The target is a carrier domain-containing protein, or possibly one domain of it. Its binding site combines a largely hydrophobic helical surface with neighbouring loops and several acidic side chains.

Target sequence: MNISQEVLRVVDEVLSLNGRSATFTRDTPLLGAIPELDSMAVVTLITTLEEQFGLVVDDDDIDGSTFATVGSLTDFVSSKLAT

Starting binder, a nanobody: QVQLVESGGGLVQPGGSLRLSCAASGFTSSLLMMAWFRQAPGKEREGVSWLTTGGGRATYVDSVKDRFTISRHNANNTVYLQMNMLKPEDTAIYYCAALKLVRRLGQLQPTIYWGQGTQVTVSS

Structure prediction before any mutation:
């Protein structure tokens, strides 16, 4: 499983980016930079990631750093899978 | 719970400056964004500026762009709004807000916490 590829696929799908994620890198900013990523989109993204990766995400695990960049979101998913 | 306390409002002449502060306390480690809203007499509350807690990305409505600056003190959960070149139309109650995701009965929901507001009056 390539975690970064799966995270990007979910981001692209949830935000309806139509393949724009192909240009994203780990440093690509998310929250505050992509207008499609509003508060409801953040909820959908987390719930989709929980379902796709079999994660249990506590609401206290989520802050603005989680969604700062593609890299931070990927690292968050990786850390949840390691536990 | 998250508690927000604004300060720094007051009376100022047109062209003047004010710095608003918002101190956040409680369970603040999981906030997504902090923001400033304002409500002028007889008008609906409107967003002014907001700041992501992780990446520090700032956004402004057009009417305040280049005059207002939102910032955050790294050592505490205090958000500031530096207001320069103030105009009479900036007169309003200014509210601090914070966004957190809260899971209730298995369902994740966005929740907004509000301060009590601080009055800003721009008049000669």
């Amino acid at each position: 499983m390539n975690i970064s590829q799966e995270v990007l696929r979910v981001v692209d799908e949830v935000l309806s980016l139509n393949g724009r994620s192909a240009t994203f890198t780990r440093d690509t900013p998310l929250l505050g930079a992509i207008p499609e990523l509003d508060s409801m989109a953040v909820v959908t993204l987390i719930t989709t990631l929980e379902e796709q990766f079999g994660l249990v995400v506590d609401d206290d695990d989520i802050d603005g750093s989680t969604f700062a960049t593609v890299g931070s979101l990927t690292d968050f998913v990786s850390s949840k899978l390691a536990t | 719970q998250v508690q927000l306390v604004e300060s720094g409002g007051g009376l100022v002449q047109p062209g003047g400056s004010l710095r608003l502060s918002c101190a956040a306390s409680g369970f603040t480690s999981s906030l997504l964004m902090m923001a400033w809203f304002r409500q002028a007499p007889g008008k609906e509350r409107e967003g002014v500026s907001w700041l992501t807690t992780g990446g520090g990305r700032a956004t402004y409505v057009d009417s305040v762009k280049d005059r207002f600056t939102i910032s955050r003190h790294n050592a505490n959960n205090t958000v500031y709004l530096q207001m320069n070149m103030l105009k009479p139309e900036d007169t309003a109650i200014y509210y601090c807000a914070a966004l957190k995701l809260v899971r209730r009965l298995g369902q994740l929901q966005p929740t907004i916490y509000w301060g009590q507001g601080t009055q800003v009056t721009v008049s000669s």

All structures here are computed, so every effect on binding is a prediction, not a measurement. Numbering is sequential along each chain, with no antibody scheme. Each step mutates the reference, the best binder so far.

## Step 1: Position 110

Q: How would P110F change predicted engagement with the target?

A: It weakens engagement greatly. P110 in CDR3 rests against target S39 and M40, but the variant cannot be placed reliably. Phenylalanine may be too bulky, or the loop may need proline's rigidity.

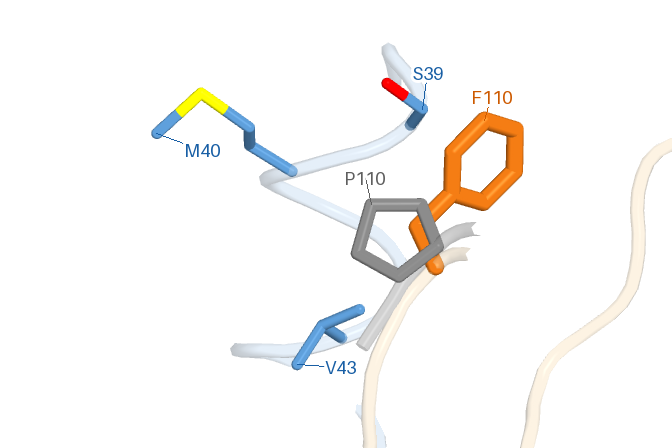
P110F beside target S39, M40 and V43, with the old side chain gray, the new one orange and target residues blue. In every panel, a dashed line is a polar contact in that particular model; the text goes by what most predictions agree on, which may be fewer bonds.

## Step 2: Position 52

Q: Would T52L be expected to beat the reference at binding?

A: Probably not; they'd be even. This CDR2 position keeps its contact with target L31 and adds G64 and A68. Nearby hydrogen bonds are both gained and lost, perhaps cancelling out.

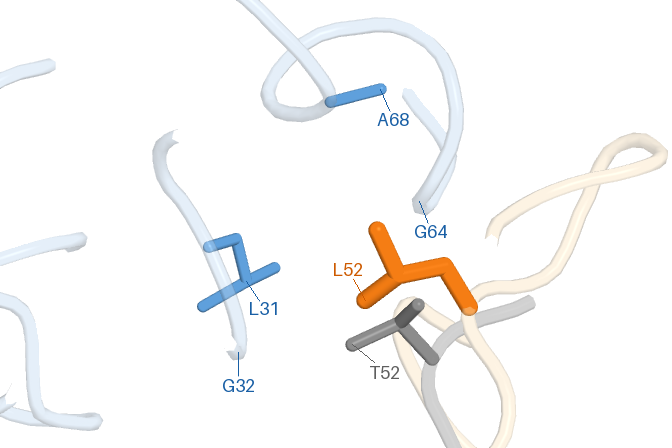
T52L with target L31, G32, G64 and A68.

## Step 3: Position 108

Q: Does L108W improve, impair or maintain predicted binding?

A: It likely improves binding. In CDR3, leucine lies against target V43 and I46. Tryptophan also reaches V57, D58, D59 and I62 and hydrogen-bonds to E50. Its broad ring and polar NH seem to suit a hydrophobic patch with an acidic rim. L108W is carried forward.

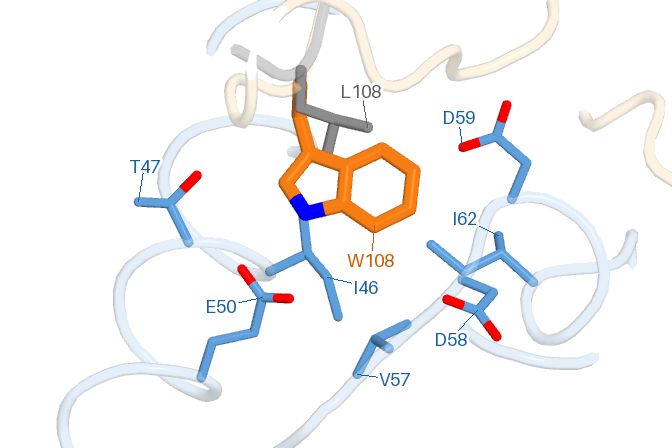
L108W with target I46, E50, V57 and I62.

## Step 4: Positions 31 and 99

Q: Would L31I with L99Y bind any differently in the model?

A: Yes, more weakly. Binder position 31, in CDR1, only grazes the target either way. In CDR3, Y99 stays against target S39 and adds a hydrogen bond to its backbone. The contacts don't explain the loss, and this step cannot separate the mutations.

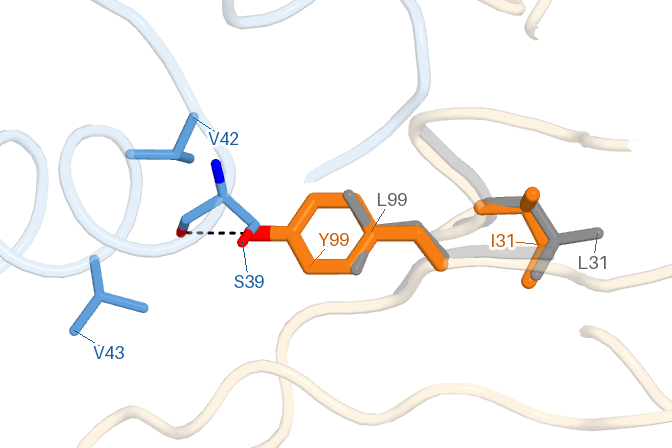
L99Y and L31I, with target S39, V42 and V43.

## Step 5: Position 103

Q: Is R103K predicted to favour or disfavour binding?

A: It favours binding. Lysine keeps this CDR3 position's salt bridge with target E50 and its hydrogen bond to the V57 backbone, while a bond to D59 disappears. Positive charge complements this acidic edge, but the contacts don't show why lysine does better. R103K joins the reference.

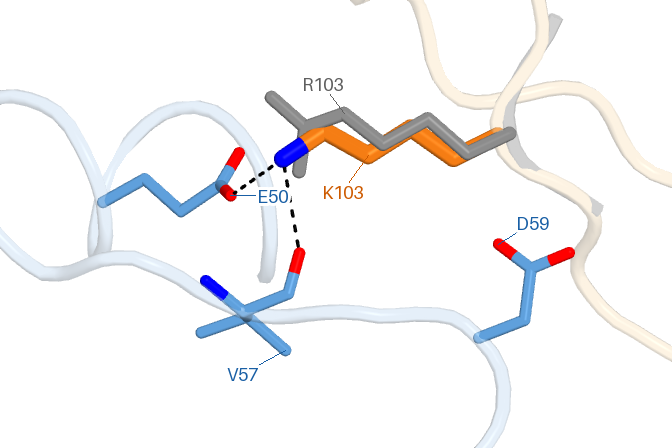
R103K with target E50, V57 and D59.

## Step 6: Positions 31 and 102

Q: Does the L31Y, V102S variant lose predicted affinity?

A: Yes, a great deal. Both positions remain at the fringe, 31 near target G64 and 102 near D59. Elsewhere, binder G54 loses its backbone hydrogen bond to target G64, and binder L101 leaves F67. Either mutation could be shifting the loops.

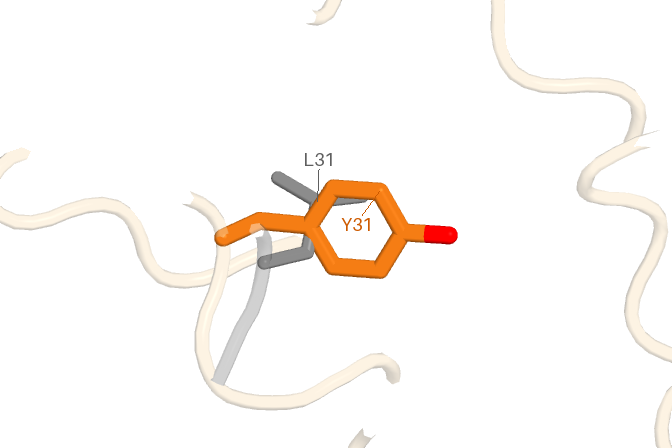
L31Y, with no target residue close enough to be drawn.

## Step 7: Positions 30 and 31

Q: How would S30T with L31I change modelled engagement?

A: It leaves engagement about unchanged. In CDR1, T30 brushes target D59 and D60 as well as the I62 and D63 that serine skims, and I31 still grazes G64. Such light contacts probably contribute little.

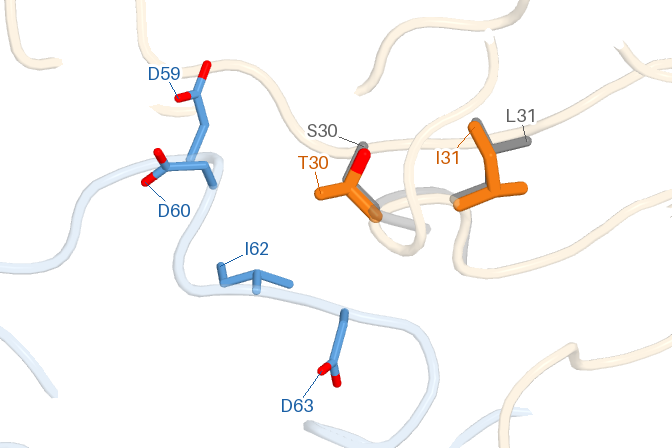
S30T and L31I, with target D59, D60, I62 and D63.

## Step 8: Position 101

Q: If built, would L101D be expected to outbind the reference?

A: Probably not; it would fall far short. L101 in CDR3 nestles against target V42 and F67, whereas aspartate meets V43 instead. Putting a charge among hydrophobic side chains is probably costly.

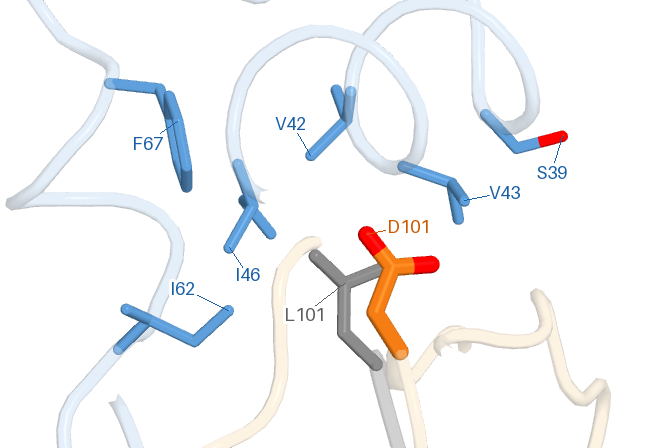
L101D with target V42, V43 and F67.

## Step 9: Position 108

Q: Is W108I estimated to improve, impair or maintain binding?

A: It likely impairs binding severely. Tryptophan spans the target from V43 to I62, and with isoleucine no dependable pose emerges. The smaller side chain presumably cannot cover that surface, and it has no group to hydrogen-bond with E50.

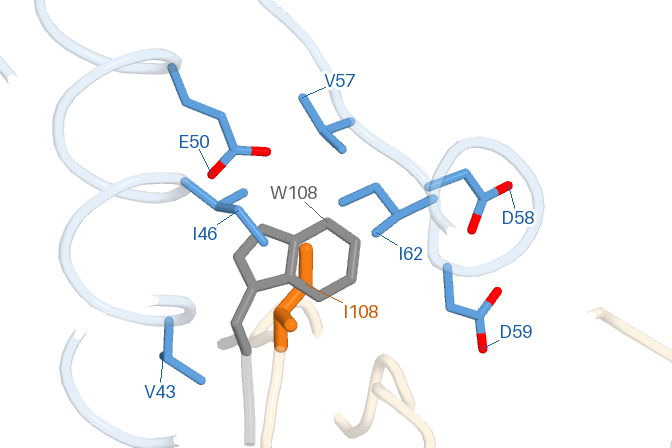
W108I with target V43, I46, E50 and I62.

## Step 10: Position 101

Q: Would L101T make any difference to predicted binding?

A: Yes, it binds more weakly. Threonine touches target I46 but gives up V42 and F67. It may be too short and polar for this spot, though it costs less than aspartate.

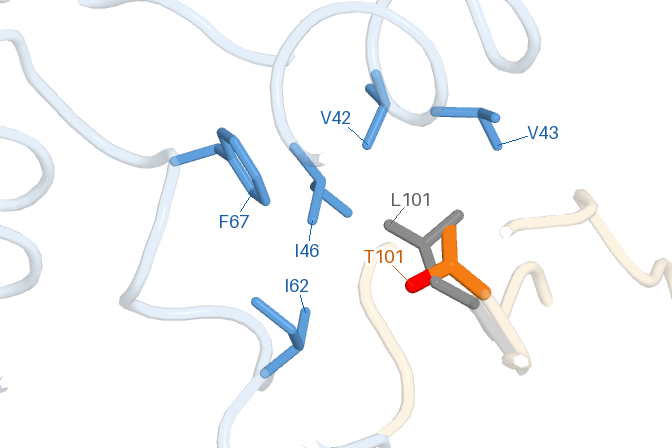
L101T with target V42, I46 and F67.

## Step 11: Positions 54 and 108

Q: In the model, does G54S with W108L favour or disfavour binding?

A: It strongly disfavours binding. G54 in CDR2 bonds backbone to backbone with target G64, and W108 covers the hydrophobic patch; the variant's placement is uncertain. Leucine already trailed tryptophan in step 3, while serine's share of the loss is unknown.

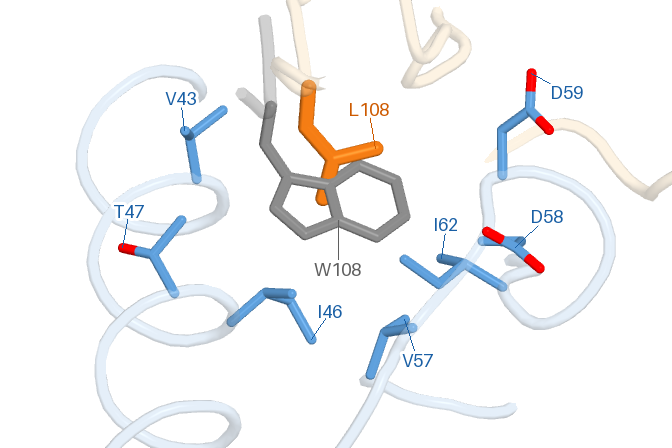
W108L with target V43, I46, V57 and I62.

## Step 12: Positions 57 and 101

Q: Does the R57I, L101I variant lose predicted affinity?

A: No, it gains affinity. Position 57 in CDR2 moves from target P29 to G32. I101 keeps target V42 and F67 and adds V43 and I62. Fuller hydrophobic packing is a plausible reason, but neither mutation is tested alone. Both are carried forward.

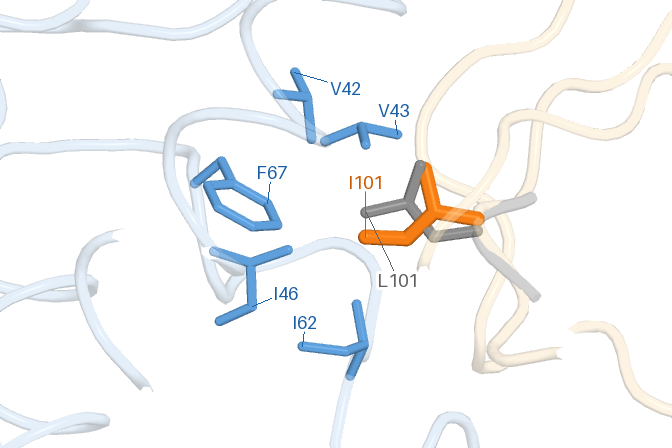
L101I with target V42, V43, I62 and F67.

## Step 13: Positions 33 and 112

Q: How would M33W with I112Y alter predicted engagement?

A: It leaves engagement much the same. W33 in CDR1 keeps methionine's contact with target L31 and extends to D38 and S39. Position 112 in CDR3 has no lasting contact either way. Touching more surface need not bring a gain.

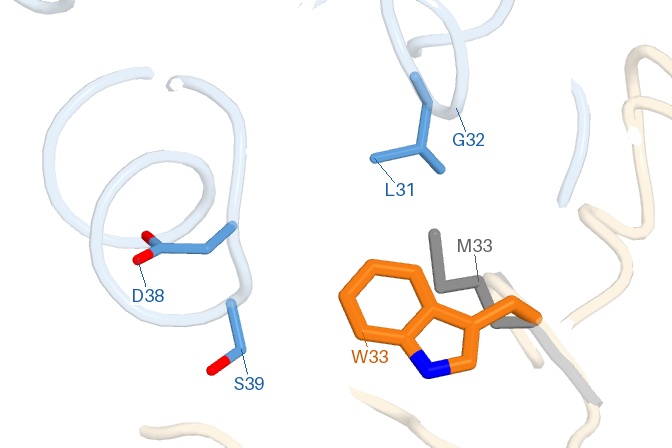
M33W with target L31, D38 and S39.

## Step 14: Position 52

Q: Would a T52S variant be predicted to beat the reference?

A: Probably not; they'd be level. Serine trades packing against target L31 for a hydrogen bond to its backbone, which may offset the missing methyl group.

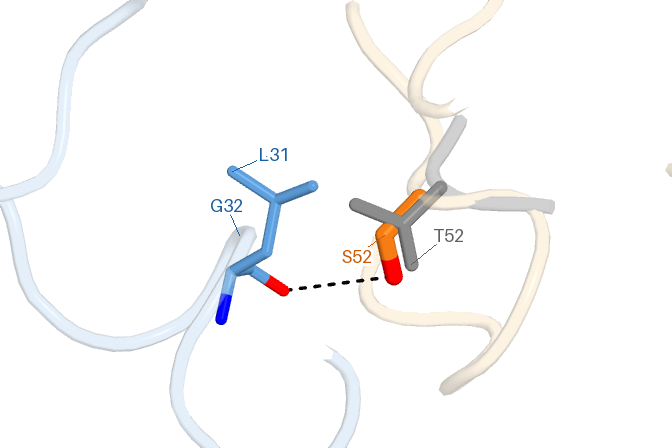
T52S with target L31 and G32.

## Step 15: Position 108

Q: Should W108Y improve, impair or maintain computed binding?

A: It likely impairs binding. Tyrosine keeps much of the packing and a hydrogen bond to target E50, and adds one to the V57 backbone. However, it misses D58 and D59, and binder L32 and I101 both leave target F67. The smaller ring may seat the binder less well.

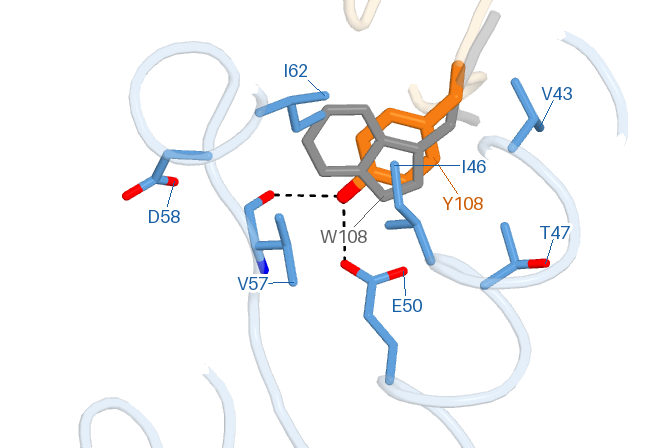
W108Y with target I46, E50, V57 and D58.

## Step 16: Position 52

Q: Would T52A be expected to bind any differently from the reference?

A: Yes, more weakly. Alanine still touches target L31, but binder I57 loses target G32. With neither leucine's bulk nor the hydroxyl of serine or threonine, alanine may offer this loop too little.

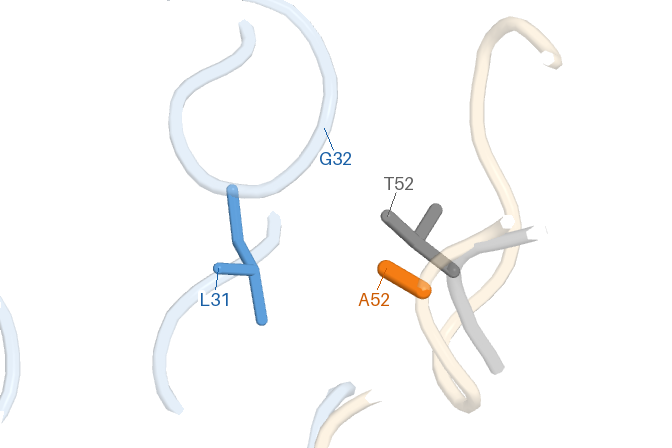
T52A with target L31 and G32.

## Step 17: Position 31

Q: Does L31I alone favour or disfavour modelled binding?

A: It does neither. Both side chains merely skim target G64, and contacts elsewhere shift modestly. This points to L99Y as the likelier cause of the loss in step 4, although the reference has changed since.

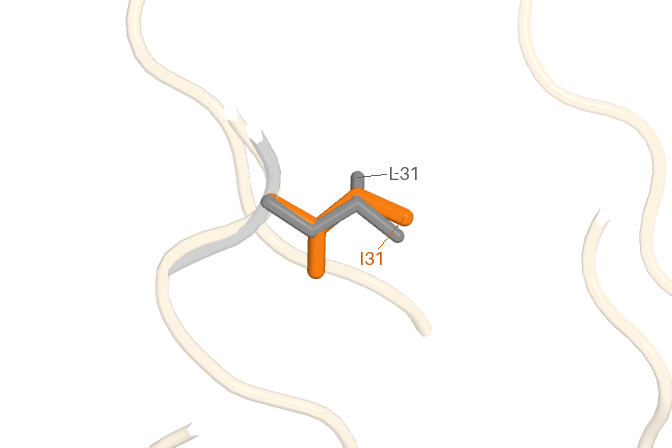
L31I, with no target residue near enough to be drawn.

## Step 18: Position 32

Q: Does the L32P variant lose predicted affinity?

A: Yes, sharply. L32 in CDR1 leans on target F67, and the proline variant yields no trustworthy pose. Proline shortens the side chain and constrains the backbone, which could distort the loop.

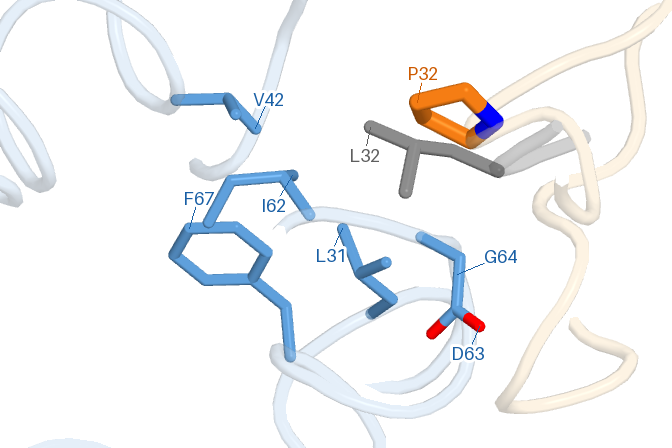
L32P with target L31, I62 and F67.

## What the target wants

The best design comes from step 12 and carries R57I, L101I, R103K and W108 in place of L108. It is predicted to bind far better than the starting nanobody, with a confidently modelled interface.

Final sequence: QVQLVESGGGLVQPGGSLRLSCAASGFTSSLLMMAWFRQAPGKEREGVSWLTTGGGIATYVDSVKDRFTISRHNANNTVYLQMNMLKPEDTAIYYCAALKIVKRLGQWQPTIYWGQGTQVTVSS

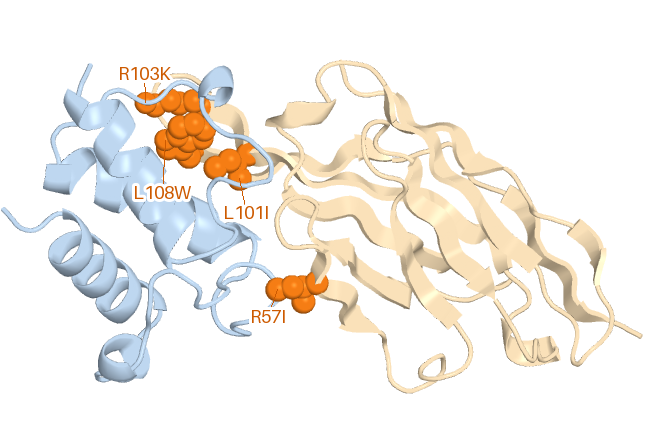
The whole final complex, with the target pale blue, the binder pale orange and side chains that differ from the start as orange spheres.

The predictions favour an interface carried mainly by CDR3. Binder position 108 does best with tryptophan, which covers target V43, I46 and I62 and hydrogen-bonds to E50. Position 101 wants a branched hydrophobic side chain against target V42 and F67. At 103, lysine is preferred to arginine opposite target E50, and P110 is worth keeping against target S39 and M40.

In support, the models favour keeping binder L32 on target F67 and binder G54 beside target G64. Threonine, serine or leucine serves at 52, and I57 is supported only together with I101. The peripheral positions 30 and 31 tolerate conservative swaps.

The predictions argue against smaller residues at 108, aspartate or threonine at 101, phenylalanine at 110, proline at 32 and alanine at 52. L99Y, L31Y, V102S and G54S are suspect too, though each is seen only alongside another mutation.